# Nanobody mutations at the surface of a Nitrosomonas Kazal-type protein

The surface covered by the nanobody comprised a helix, neighbouring strands and a loop from further along the chain. It belonged to a Kazal-type serine protease inhibitor domain-containing protein from Nitrosomonas. All structures and binding outcomes described here were computed, not measured.

Target sequence: MNTLITWLVNSCVLISGRKMKGLGYILIGGMFLFNTISALAEHRAVNVNIGGTGGAVDSASEQKVRKVIGHAFKDGAVDTLYVYSPRAGGPIFIEGGLSLCAEAGFSATTEKFIDFIQRLNAIHPPSGTFYNVELTKACEPIDVMNQPQTCGGIQGKQCASTQQYCDFGIGHCQIADAEGTCKDKPTICTKQYEPVCGCNGITYGNACEAAAAGASIDHVGECNPSQP

Starting nanobody: QVQLQESGGGLVQAGGSLRLSCAASGRISSNSAMGWFRQAPGKEREFVAAVILALDIPYNADSVKGRFTISRDNAKNTVSLQMNSLKPEDTAVYYCAAASRFTRNPSAYPYWGQGTQVTVSS

Here is the predicted structure of the unmutated complex.
Amino acid sequence: MNTLITWLVNSCVLISGRKMKGLGYILIGGMFLFNTISALAEHRAVNVNIGGTGGAVDSASEQKVRKVIGHAFKDGAVDTLYVYSPRAGGPIFIEGGLSLCAEAGFSATTEKFIDFIQRLNAIHPPSGTFYNVELTKACEPIDVMNQPQTCGGIQGKQCASTQQYCDFGIGHCQIADAEGTCKDKPTICTKQYEPVCGCNGITYGNACEAAAAGASIDHVGECNPSQP
Amino acid sequence: QVQLQESGGGLVQAGGSLRLSCAASGRISSNSAMGWFRQAPGKEREFVAAVILALDIPYNADSVKGRFTISRDNAKNTVSLQMNSLKPEDTAVYYCAAASRFTRNPSAYPYWGQGTQVTVSS
């Protein structure tokens, strides 16, 4: 049993020992120790977030986080890592920072995982760097394989290719900081007339022609004649 | 869909070196993990090394520590495995794999290459 768990148990036993002659104290002490041990055993994952609060993240602290995670894999304290940063709409969207979650594996002892958490908590970034370490039961799974790039949002992200455009979805022209999905511009469209109104106020003959022009759609149908 | 393509396998004498390369096609986030597994005849597939592309922090199996180095190439979504001081027990089919998270568990990797044979002669 590691030093933190042993210290907590010894502290609770000493307090409970002086008061264990009463039925209420015995029940309270036993429930406290049991709940504490159960909570630690259930929380086998950790969210780690580090970033700048008004400037760049402290690079030395970020490097320490990377090293602690690397050692945790090497000594078997963790077996799984999700990286959430950098991405739009993540739990923390911080340029130059890290947002990640690590999980203990089946073979990781509670002692090894707690040692890993203590090493994370020993990192003390200077003011101007946000740092948060939060135990959780499991990491939030993400699927980053074969997903379209996001675009727009508060940062106004552009798609990586001029052959793509930012599709905000139908009816989102008026939403400030709307987030969209990068889609390929079609090169060939049918001549079928099924008009749509682009967010740019232009009527297109069909949705394909709006996409080829790189325009998101305000609504199905022609634009209102009173609009520009 | 994501597709993985290995290259660089072959026959080498013990003590020699090989460099494997794997390129991912399709849309893959830099937050993805890419890595190498191997399978010797009659054995289960085992973890060799992996990296999360965005972090460029390698993780190696103990059996290859100090001898193999995983690295991300300058081109995104490409990883390489430098294999030095090769031993006959390194003989296996080497597979590139990719997933939305790093793990040593092969069952958690949905995407695999076809494999490349590495043979280390005595």

Residues were numbered sequentially along each chain, without an antibody numbering scheme. Initially, the binder's CDR2 loop lay against target helix residues R66 and F73, while CDR1 and CDR3 met the target strand D79–S85 and the loop around M145. Each trial mutated the parent sequence, meaning the best design up to that point.

## The CDR loops along the helix and strand

In trial 1, I52K/L55W/I57S moved predicted binding sharply downward from the starting sequence. The original aliphatic side chains had rested on the target: I52 on L81 and V83, L55 on R66 and V83, and I57 on R66. The variant could not be placed reliably, so its contacts were unknown. Adding charge, bulk and polarity together may have disrupted this largely hydrophobic patch.

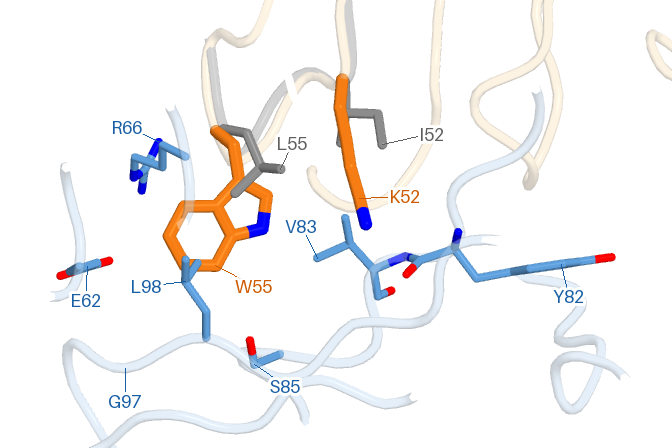
L55W and I52K, with the variant overlaid on the earlier pose, showing old side chains in gray, new ones in orange and target residues including R66, Y82 and V83 in blue. Dashes in these pictures mark polar contacts in a single prediction; a bond that most other predictions lack is treated as absent in the text.

With S32A/A54S/R101V in place in trial 2, the nanobody was predicted to bind better, and this became the parent sequence. Binder V101 still lay against target Y82 but lacked arginine's hydrogen bond to it and its contact with target T80. Binder A32 and S54 only grazed the target. Elsewhere, binder F102 gained packing against target L81, while binder R104 released target V78 and D79. CDR3 may have settled more favourably, although no single mutation could be credited.

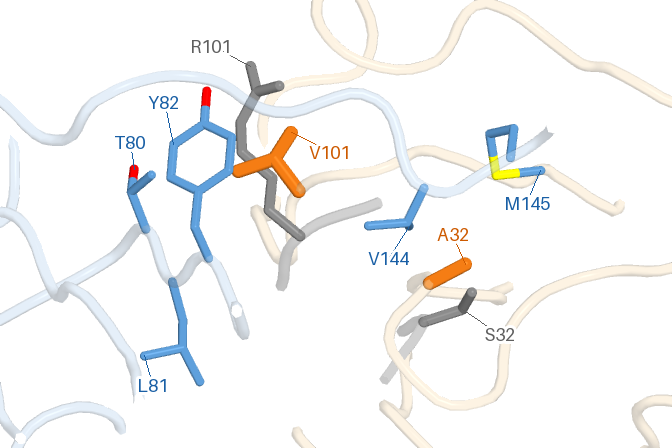
R101V and S32A with target T80, L81, Y82, V144 and M145.

Trial 3, L55S, was computed to be strongly affinity-reducing. Binder L55 had packed against target V83 and L98 and hydrogen-bonded through its backbone to target R66. Serine merely brushed R66, and the binder shifted position. A small polar side chain probably could not fill the nonpolar space that leucine had occupied.

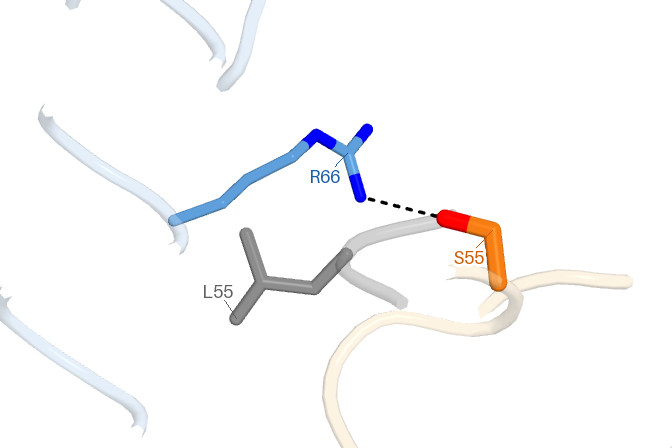
L55S beside target R66, with the earlier binder overlaid on the new pose.

In the presence of N31W in trial 4, modelled binding appeared greatly diminished. Binder N31 had touched target V83 and hydrogen-bonded to the backbone of target S85. Tryptophan spread across target V83, S85, P86 and L98 but lost that bond, and binder S100 lost its hydrogen bonds to target D143 and V144. The wider packing apparently did not compensate for these polar interactions.

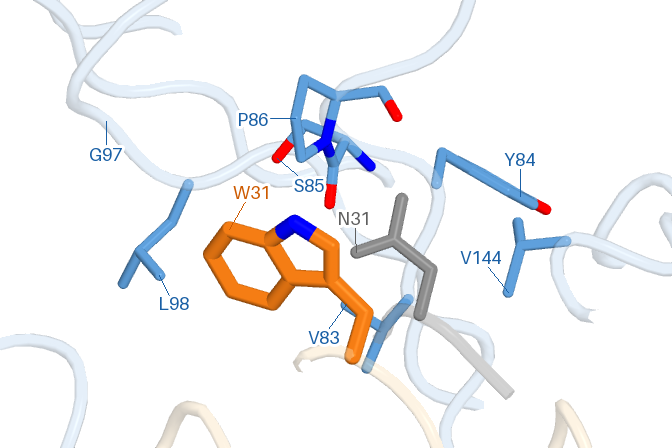
N31W among target residues including V83, S85, P86 and L98.

After N31M/S100F in trial 5, predicted binding fell far below that of the parent sequence. Binder M31 gave up asparagine's strand contacts and scarcely reached target R87. Binder F100 lay against target V144, without serine's hydrogen bonds to target D143 and the V144 backbone. The nanobody shifted, gaining hydrogen bonds to target P86 and R87 but losing packing through its own I28, S29 and I52. The small polar residues may have held it in register, though their effects were not separated.

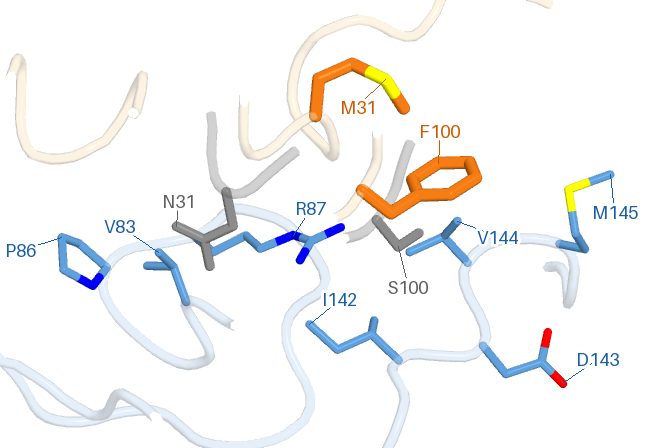
S100F and N31M with target residues including V83, R87, D143 and V144.

With A99G/V101R/P106Q in trial 6, the nanobody was expected to bind about as well as before, and the parent sequence was retained. Restoring binder R101 recovered the contact with target T80 and the hydrogen bond to target Y82. Binder position 99 remained at the fringe of target M145, and position 106 had no consistent partner. Unless the mutations offset one another, arginine's additional interactions offered little over valine.

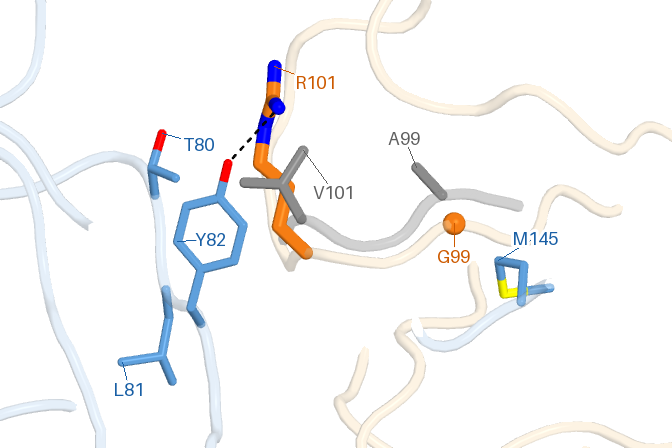
V101R and A99G with target T80, L81, Y82 and M145.

Trial 7, D56G/P106L, was predicted to be affinity-enhancing, and both mutations were carried forward. Binder D56 had only skimmed target R66, and neither G56 nor either residue at position 106 made a persistent contact. The contacts therefore did not explain the gain. Introducing glycine and removing proline both increase backbone freedom, so altered loop conformation was one possibility.

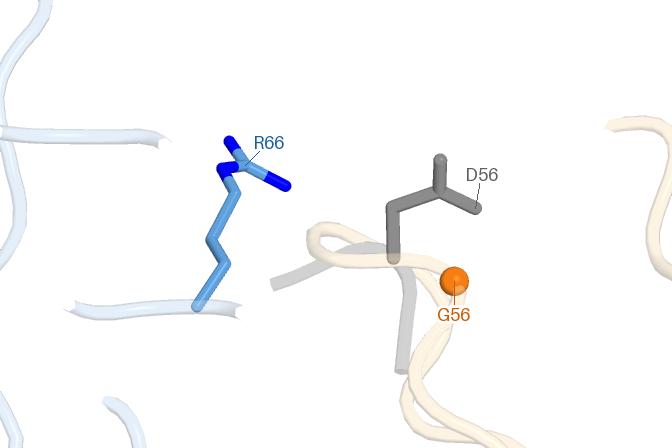
D56G near target R66.

## The hydrophobic patch around target F73 and L81

In the presence of F102T in trial 8, computed binding appeared much weaker. Binder F102 had packed against both target F73 and L81. Threonine kept the F73 contact and the main-chain hydrogen bond with L81, but no longer packed against L81, which binder I52 now touched. The bond from binder S100 to target D143 also disappeared. Threonine was probably too short and polar to bridge helix and strand.

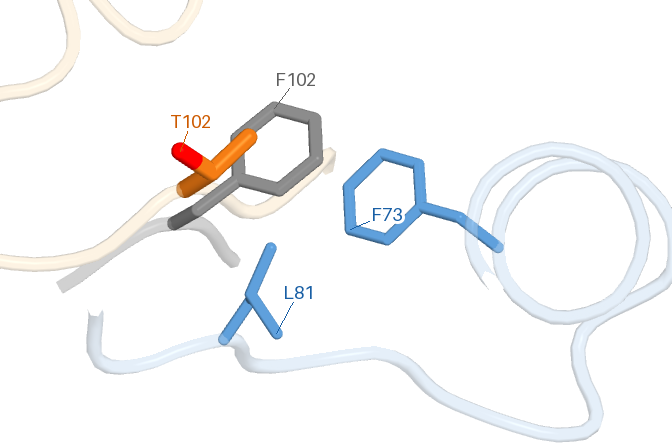
F102T with target F73 and L81.

In trial 9, F102L moved predicted binding upward and entered the parent sequence. Leucine preserved phenylalanine's packing against target F73 and L81, together with the main-chain hydrogen bond. Binder I57 additionally reached target F73, while binder T103 lost its bond to the backbone of target D79. Leucine seemed long and hydrophobic enough to span the patch, perhaps leaving more room for CDR2 than the ring had.

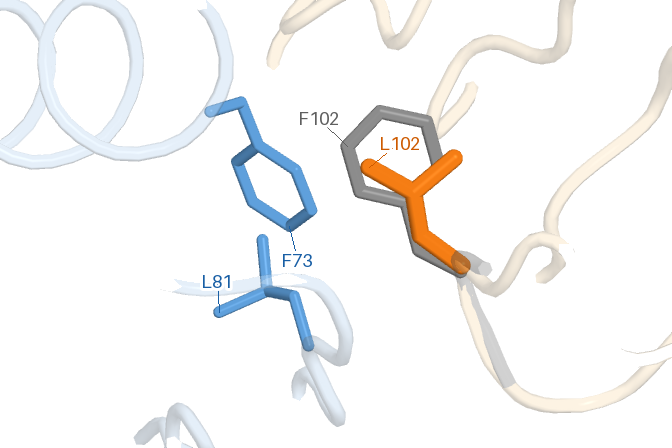
F102L with target F73 and L81.

With I57E/A98V in place in trial 10, the nanobody was predicted to bind less well. Binder I57 had covered target I69 and F73, whereas glutamate lay against target R66. Binder V98 sat closer against target M145 than alanine had, and binder L55 regained a backbone hydrogen bond to R66. Lost hydrophobic cover on the helix plausibly outweighed any attraction between glutamate and arginine, but A98V could also have contributed.

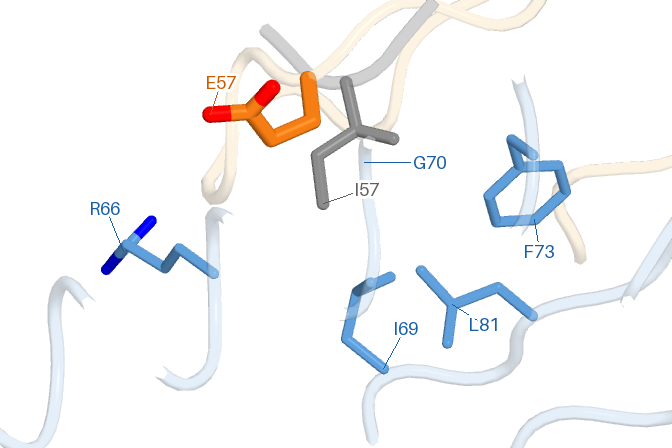
I57E with target R66, I69, G70, F73 and L81.

## The loop around target M145

Trial 11, Y111S, was computed to be roughly affinity-neutral and was not carried forward. The binder's tyrosine had leaned on target M145, which serine hardly reached. Binder I28 also lost contact with M145, and binder S100 lost its hydrogen bond to target D143. These interactions therefore seemed to contribute little in this background, and loss of the D143 bond alone was unlikely to explain the earlier declines.

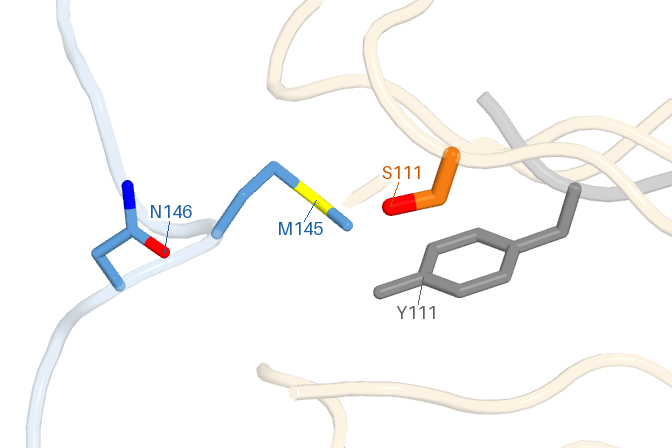
Y111S with target M145 and N146.

## The CDR2 side of the interface

In the presence of L55W/Y59L/L102V in trial 12, modelled binding appeared diminished. Binder L55 had rested only on target V83, whereas tryptophan also reached target R66, I69, L81, L98 and L100. Binder L59 kept tyrosine's contacts with target F73 and D79. However, binder V102 lost its packing against target F73 and L81, retaining just the main-chain bond, and binder I57 moved from target I69 and F73 to R66. Uncovering the F73 patch may have cost more than the added packing returned.

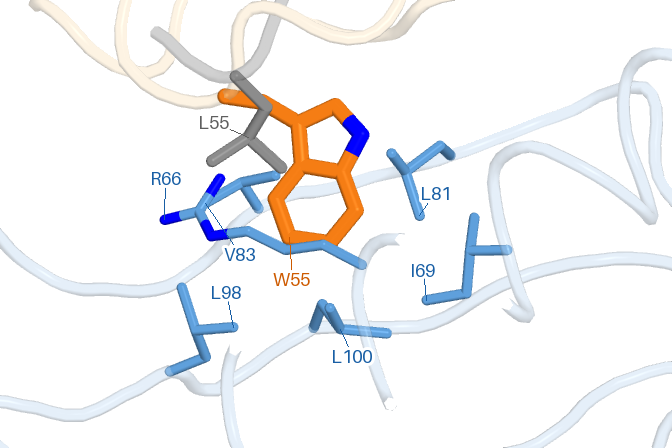
L55W with target R66, I69, L81, V83, L98 and L100.

After L55Y/V101L in trial 13, predicted binding dropped steeply. Binder Y55 extended beyond target V83 to R66, L81, L98 and L100 and made a backbone hydrogen bond to R66. Binder L101 lay against target Y82 as valine had, but binder I57 lost target F73. As in trial 12, an aromatic residue at position 55 may have displaced its neighbour, although neither trial tested it alone.

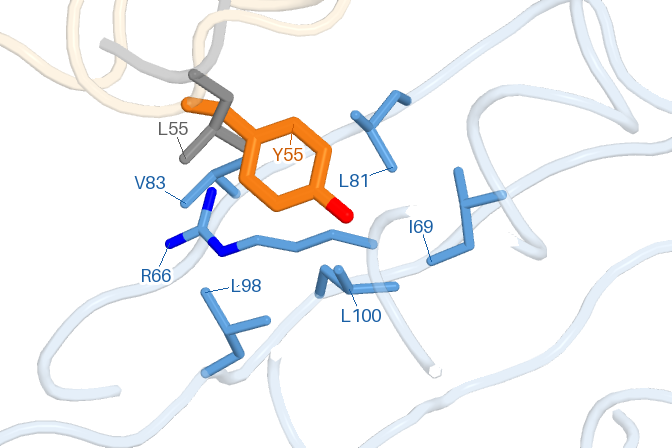
L55Y with target R66, I69, L81, V83, L98 and L100.

With Y59E in trial 14, the nanobody was expected to bind worse. Glutamate contacted target F73 and D79 just as tyrosine had, and binder S100 lost its bond to target D143. A likely explanation was chemical mismatch: a carboxylate would make a poor partner for the F73 ring and would repel the acidic D79.

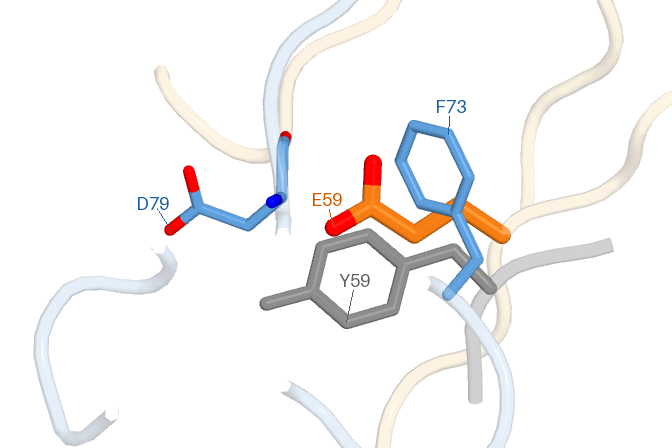
Y59E with target F73 and D79.

## The interface as a whole

The best design was that of trial 9, which carried S32A/A54S/D56G/R101V/F102L/P106L. It was predicted to bind far better than the starting nanobody, and its interface was modelled with confidence.

Final sequence: QVQLQESGGGLVQAGGSLRLSCAASGRISSNAAMGWFRQAPGKEREFVAAVILSLGIPYNADSVKGRFTISRDNAKNTVSLQMNSLKPEDTAVYYCAAASVLTRNLSAYPYWGQGTQVTVSS

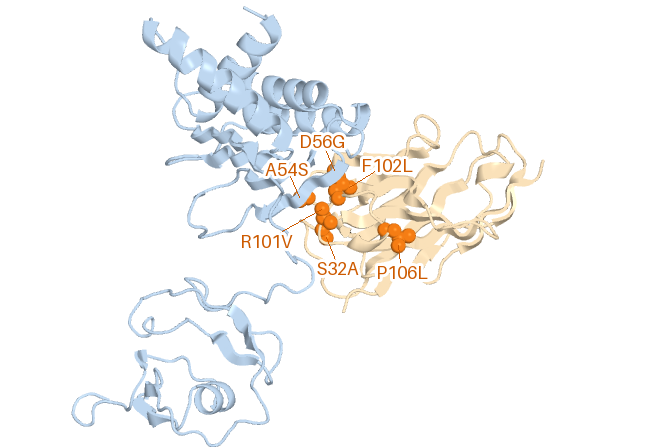
The final complex, with the target in pale blue, the binder in pale orange and side chains differing from the start as orange spheres.

Overall, the predictions favoured medium-sized hydrophobic side chains between the target's helix and strands: binder L102 on target F73 and L81, binder I57 on target I69 and F73, and binder L55 on target V83. They also favoured keeping binder N31, hydrogen-bonded to the target strand's backbone, and the uncharged Y59 beside target F73 and D79. Support for a small polar residue at binder position 100 was less direct, while positions 101 and 111 appeared more tolerant.

The predictions argued against small polar residues at binder positions 55 and 102, bulk at 31 and negative charge at 59. Combined mutations also cast doubt on aromatic residues at 55 and 100 and glutamate at 57. Touching more of the target did not in itself improve predicted binding, which seemed to depend on fitting the hydrophobic patch while preserving the hydrogen bonds from binder positions 31 and 102 to the strand.